User: The target is a bacterial HEPN domain-containing protein.

Target sequence: MKRRTSAARRFAEIENISIAGITERMGPLGLHMYAESFLLAARALPKPAVPFEPVRPYLVCHAIELALKAFLSLRGAAMLELADGPYGHNLESLLTKSIEGNLAEFVSLSESDSDAIRLATTYYRGKVFEYPAVGEALSAYPRMPPVEALFEVAASLVEALRNPCREAT

Starting minibinder: MSVQEQFPEVLGYTADSMRQLQVYLRQIRDALEAGDEERANAVADLAEDLIDEVRQHPLVRRFFLPN

Backbone model:
Amino acid sequence: MKRRTSAARRFAEIENISIAGITERMGPLGLHMYAESFLLAARALPKPAVPFEPVRPYLVCHAIELALKAFLSLRGAAMLELADGPYGHNLESLLTKSIEGNLAEFVSLSESDSDAIRLATTYYRGKVFEYPAVGEALSAYPRMPPVEALFEVAASLVEALRNPCREAT
Amino acid sequence: MSVQEQFPEVLGYTADSMRQLQVYLRQIRDALEAGDEERANAVADLAEDLIDEVRQHPLVRRFFLPN
Repeated sequence: MKRRTSAARRFAEIENISIAGITERMGPLGLHMYAESFLLAARALPKPAVPFEPVRPYLVCHAIELALKAFLSLRGAAMLELADGPYGHNLESLLTKSIEGNLAEFVSLSESDSDAIRLATTYYRGKVFEYPAVGEALSAYPRMPPVEALFEVAASLVEALRNPCREAT
Repeated sequence: MSVQEQFPEVLGYTADSMRQLQVYLRQIRDALEAGDEERANAVADLAEDLIDEVRQHPLVRRFFLPN
């Protein structure tokens, strides 16, 4: 017998490969599809009667995050890698990287659109929409943009990036 | 088929493939425990072919970045 390949070693190698790992990183199309889904879910929720309700703003901020990541994925794996690490819930950093990557090729955000993202970043990065953070919530609430402004930004991004993301794949 | 229809299809395909891979892994382990290295290698060939097939699947490539 001249075979030197260990079937036990092959078993260990195959066991370490994960089909879920093959599907671990979505590209532009998947990220855009998720962004649109979160936006649609946010739109389906009733407008609350109270001054603060965390679910609608959370879902729309997440849609914005995913849309900006979809754009960065269009610009290449290196741009997306920057977005996945320390830029998680940091919408302002994602916007800055997207502007540097020429987001304007597909969509021109107004100054007020950009300001809405920057104001929302404190709440979203601080996880105020996910967990009660009394001190941060109290200091941040007066500066939060109207949720409707965030919806307009999310809609602009999702609409403008739809065809580029579909054509990239 | 729309993007919205293709995504659950690719998720179902990957789930089915994961289940099949687990079947192959169990068969390789059983063959190794029985000392049947020829069978263990034959099933390992099938498992590796499955992994390659998933990586090359058009919908997998459409929705996910290459690894």

Every structure and binding outcome here is computed, not measured in an experiment.

What does the binder edit L25K do?

Model: L25, in the binder's first helix, rests against target F11, I14 and E15. The edit is predicted to boost binding, making this design the current lead. Lysine still touches I14 and E15 and adds hydrogen bonds to the backbone of target E15 and I17. It probably suits the site by pairing a greasy stem with a tip that can reach backbone carbonyls.

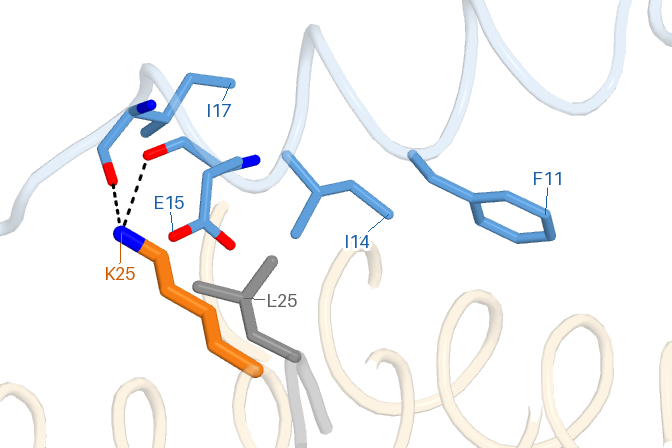
Binder edit L25K is shown with the old side chain gray, the new one orange, and target F11, I14, E15 and I17 blue. Only one of the repeated predictions is pictured each time, with dashes for its possible hydrogen bonds; the text goes by what most predictions agree on, which may be fewer bonds.

User: What about S17A+K25L+N41L?

Model: Binder S17 touches target I19, K25 makes those backbone bonds, and N41, in helix 2, hydrogen-bonds to target R10 and touches F11. This step is predicted to be very harmful, and no reliable pose emerges. Losing polar contacts may matter, but the edits cannot be judged separately.

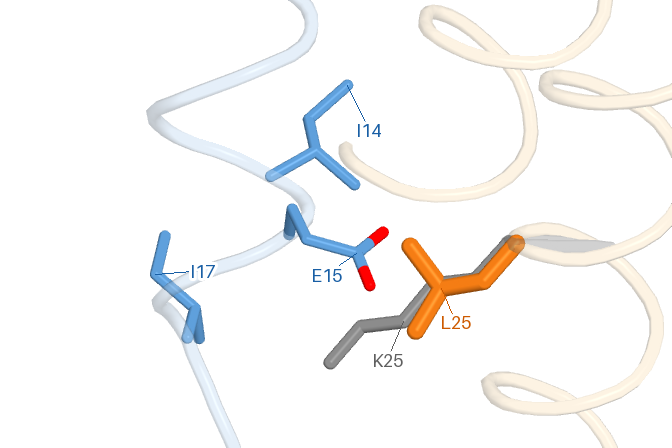
K25L is overlaid on the earlier pose beside target I14, E15 and I17.

User: How does F64M fare?

Model: F64, in the binder's terminal loop, lies against target T23, R25 and M26. The variant is a far poorer predicted binder and cannot be placed with confidence. Flexible methionine may be a poor substitute for the broad, rigid ring.

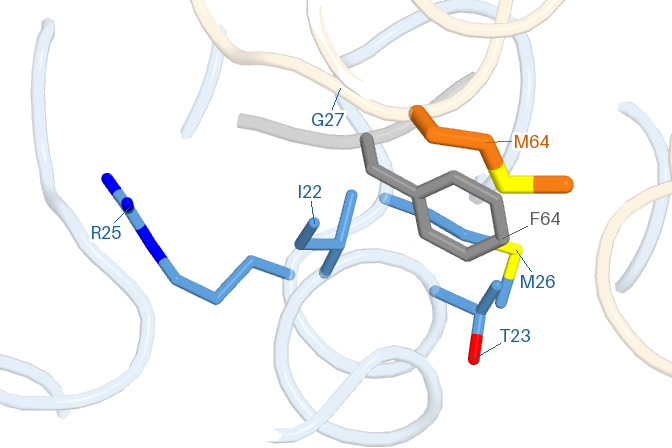
F64M appears with target I22, T23, R25, M26 and G27.

User: And V10Y?

Model: V10, in binder helix 1, has no consistent target contact. The edit is expected to hurt badly. Tyrosine only grazes target T23, while binder F7, M18 and L65 lose contact with target M26, A20 and G27, respectively. The larger ring may disturb the surrounding fit.

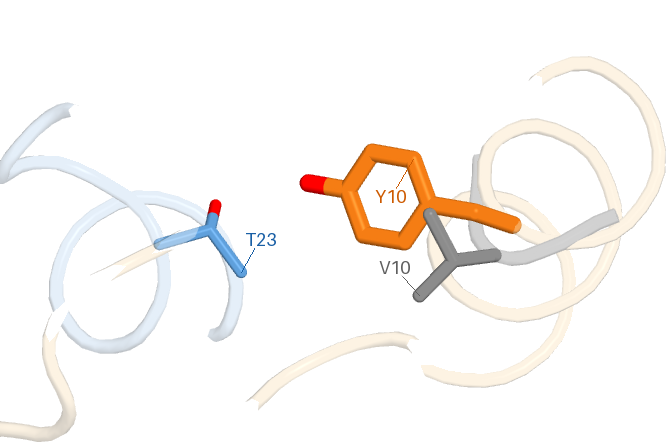
V10Y is drawn with target T23.

User: What happens with A44V?

Model: A44, in binder helix 2, touches target R10 and F11. The edit is predicted to be harmless but brings no gain, so the current lead still carries only L25K. Valine keeps the R10 contact, and nearby gains and losses around target F11 and I14 appear to cancel.

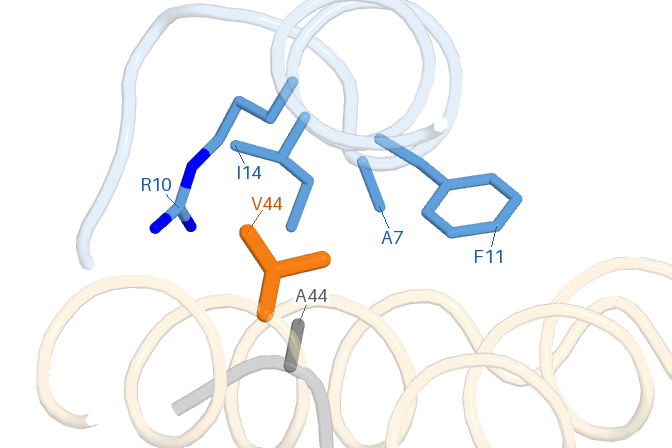
A44V is shown among target A7, R10, F11 and I14.

User: What comes of F7M+R61H+F63H?

Model: Binder F7 nestles against target M26, M33 and Y34. In helix 3, R61 skims target T169, while F63 touches target L29 and G30 and shares a backbone hydrogen bond with G27. The combination is predicted to diminish binding sharply, leaving no dependable pose. Removing both phenylalanines plausibly strips away hydrophobic packing, though no edit is isolated.

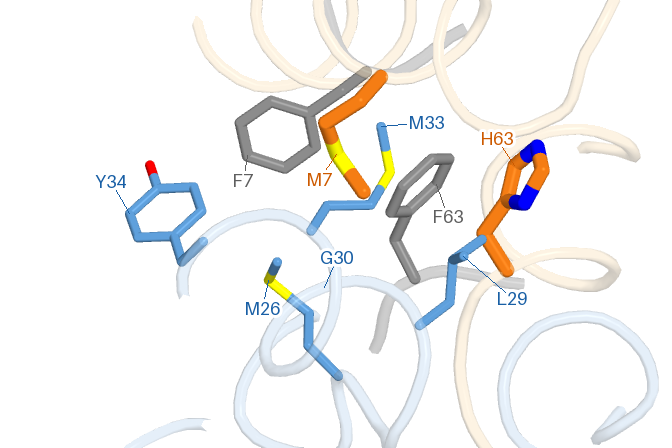
F63H and F7M appear with target M26, L29, G30, M33 and Y34.

User: How about T14M+I51T+V60I?

Model: Binder T14 contacts target I19 and T23, I51 meets target I17, and V60 brushes target T23. This variant is predicted to bind more weakly and is dropped. I60 sits more fully on T23 and T51 still reaches I17, but M14 only grazes its partners. A looser fit at 14 or added polarity at 51 could be responsible.

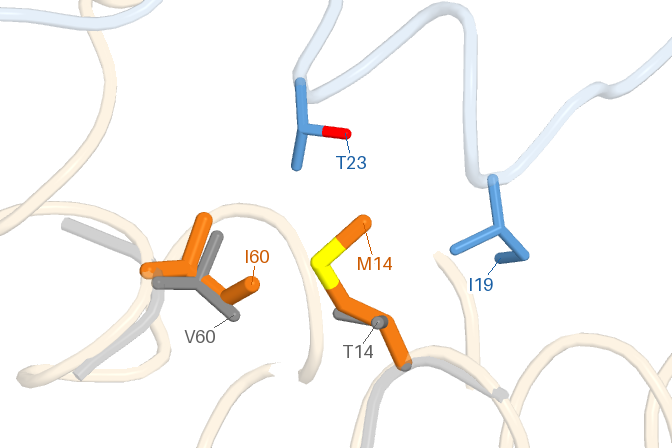
T14M and V60I are shown beside target I19 and T23.

User: How does V10Y+L65P compare with the current lead?

Model: Binder V10 has no consistent contact, and L65, in the terminal loop, touches target R25 and G27, with a backbone hydrogen bond to R25. The pair is predicted to be very harmful and gives no reliable pose. Proline has no backbone amide hydrogen to donate, but V10Y is already damaging alone and could account for the result.

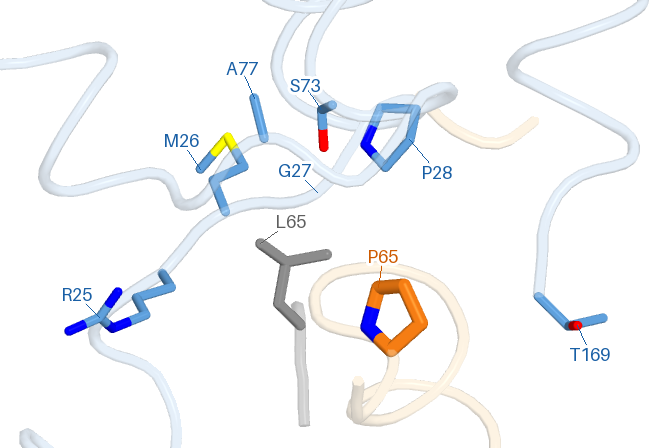
L65P is overlaid on the earlier pose near target R25, M26, G27 and P28.

User: What does M18E+V23E+R29A do?

Model: All sit in binder helix 1. M18 touches target I19 and A20, V23 has no consistent partner, and R29 forms a salt bridge with target E15. The step is predicted to be helpful, and these edits join L25K in the current lead.

E18 lies against target S18 and I19 and hydrogen-bonds to the backbone of I19 and A20. A29 touches target F11, while E23 finds no lasting contact. A carboxylate accepting bonds from backbone amides is a plausible source of the gain, although M18E is not tested alone.

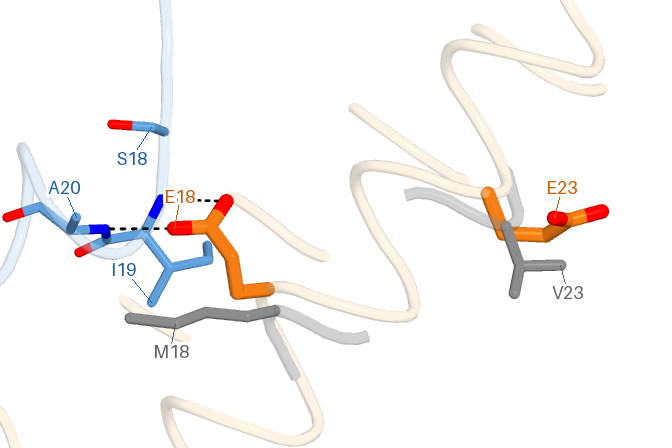
M18E and V23E are drawn with target S18, I19 and A20.

User: And E18M+K25L+A29R?

Model: Binder E18 and K25 both bond to the target backbone, and A29 touches target F11. Restoring the starting residues is expected to hurt greatly. L25 and R29 both contact F11, but M18 scarcely reaches target I19, and the backbone bonds from 18 and 25 disappear. This suggests that hydrophobic contact alone cannot replace them.

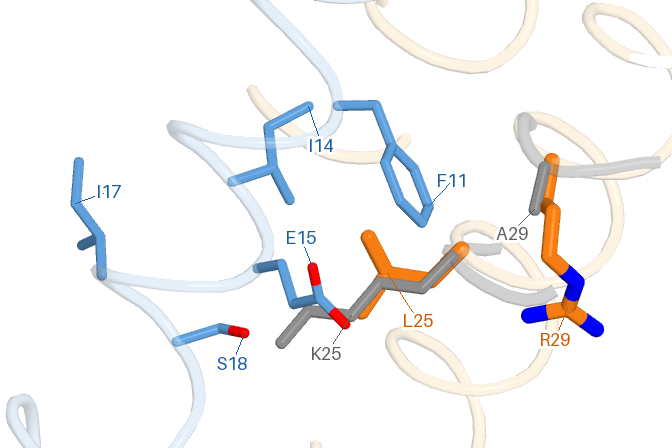
K25L and A29R are shown with target F11, I14, E15, I17 and S18.

User: What is the effect of S17L?

Model: S17, in binder helix 1, sits against target I19. The edit is predicted to diminish binding. Despite being larger and greasier, leucine makes only glancing contact with I19, so a small side chain may fit this spot better.

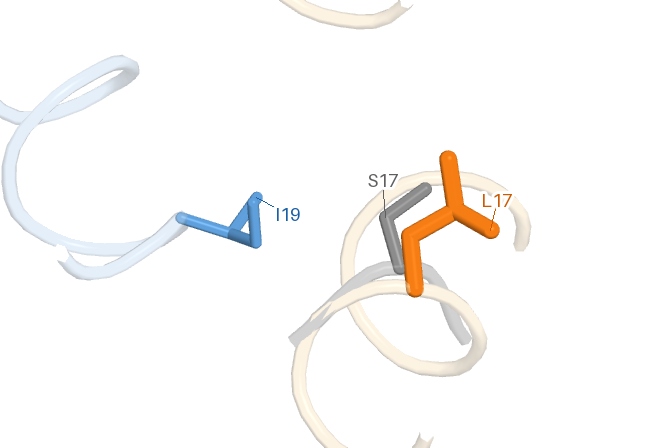
S17L is shown next to target I19.

User: How does R55L turn out?

Model: R55, in binder helix 2, leans on target I22. The variant is predicted to bind much more weakly. Leucine still touches I22, but binder V54 loses it, and binder E18 and L21 lose target S18. The cost may come from a changed fit nearby, as the contact at 55 does not explain it.

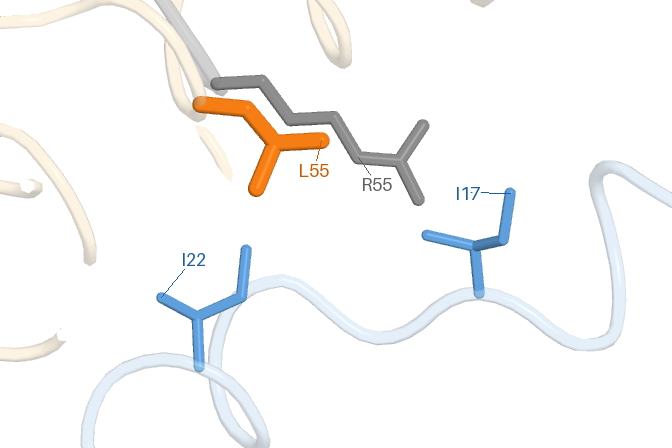
R55L appears with target I17 and I22.

User: What about A29R+L65P?

Model: Binder A29 touches target F11, while L65 lies against target R25 and G27 and shares a backbone hydrogen bond with R25. This variant is predicted to bind more tightly and becomes the current lead. R29 touches F11 without regaining its salt bridge. P65 keeps only target G27, while binder T14 gains target T23. Proline may stiffen the terminal loop, but the contacts do not clearly explain the gain, and neither edit is isolated.

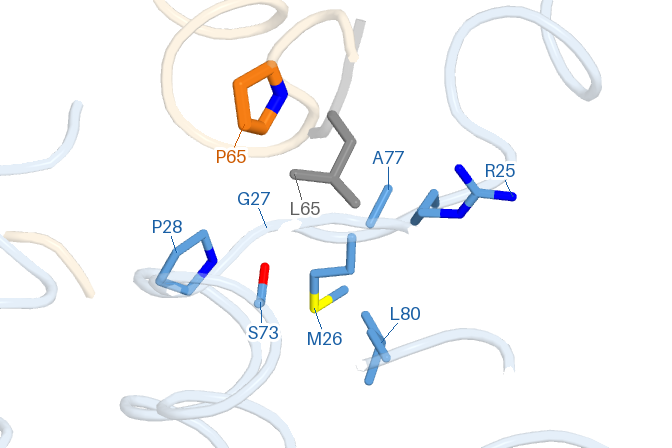
L65P is drawn with target R25, M26, G27, P28, S73, A77 and L80.

User: What happens with L32W+R55S+F64Q?

Model: Binder L32 touches target A7, A8 and F11, R55 meets target I22, and F64 covers target T23 and M26. The result is a far poorer predicted binder with a shifted pose. W32 keeps only F11, S55 hardly reaches I22, and Q64 has no stable contact. Packing probably suffers at several sites together.

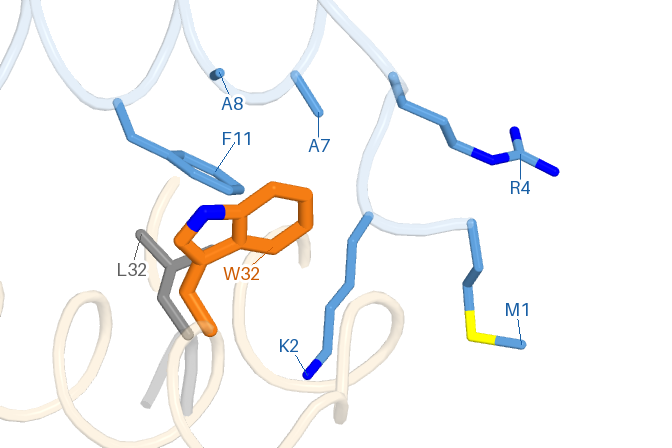
L32W is shown with the old binder overlaid on the new pose, near target R4, A7, A8 and F11.

User: And R29L+R55I?

Model: Binder R29 touches target F11, and R55 touches target I22. The pair is predicted to be harmless but no better, so the current lead stays. Both replacements keep those contacts. Position 55 therefore seems not to require a charge. Side-chain shape may matter, though the accompanying edits cloud the comparison with leucine.

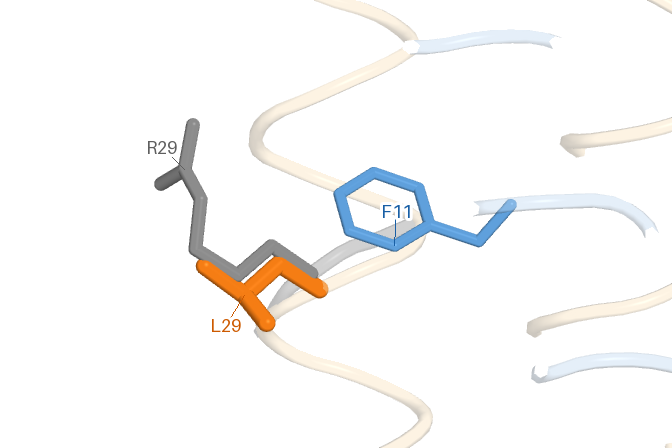
R29L appears beside target F11.

User: What does A40P do?

Model: A40, in binder helix 2, brushes target A7. The edit is predicted to leave binding about the same and is not kept. Proline contacts target F11, while binder K25 and R29 lose it, so the packing seems merely redistributed.

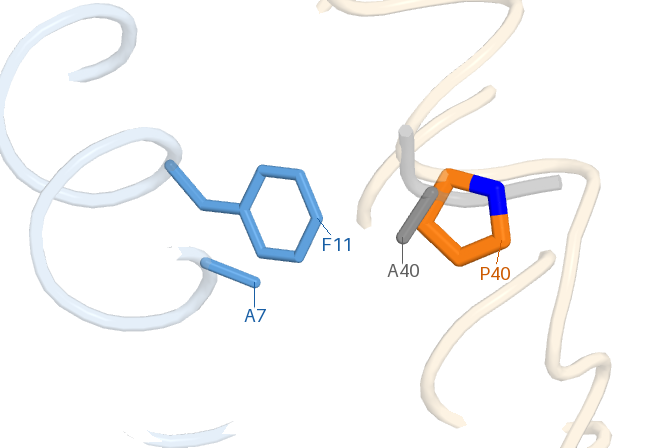
A40P is shown with target A7 and F11.

User: Which design is best overall, and what does this target want?

Model: The best carries M18E+V23E+L25K+L65P and is a far better predicted binder than the start.

Final sequence: MSVQEQFPEVLGYTADSERQLQEYKRQIRDALEAGDEERANAVADLAEDLIDEVRQHPLVRRFFPPN

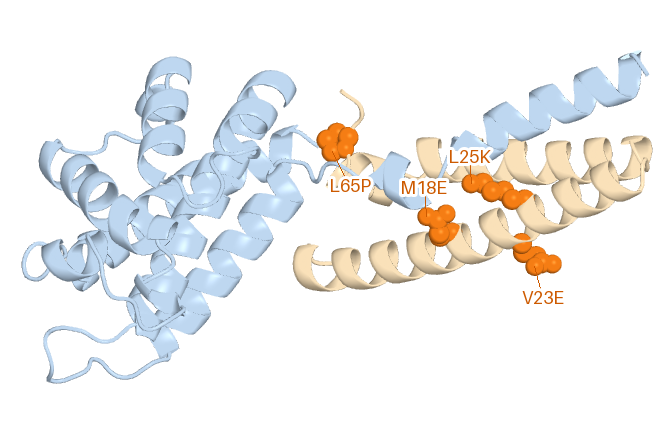
The whole complex shows the target in pale blue and the binder in pale orange, with side chains that differ from the start as orange spheres.

The predictions favor binder E18 and K25, whose polar tips bond to the target backbone between E15 and A20. They also favor keeping aromatic F7, F63 and F64 over the target stretch from T23 to Y34, with the clearest evidence for F64. The favored design retains hydrophobic I28 and L32 against target F11, and polar N41, D45 and E48 around target R10, although these are not tested individually.

Binder positions 29, 40 and 44 appear tolerant, and proline is accommodated at 65. The predictions argue against tyrosine at 10, leucine at 17 or 55, losing the ring at 64, and returning 18 and 25 to hydrophobic residues.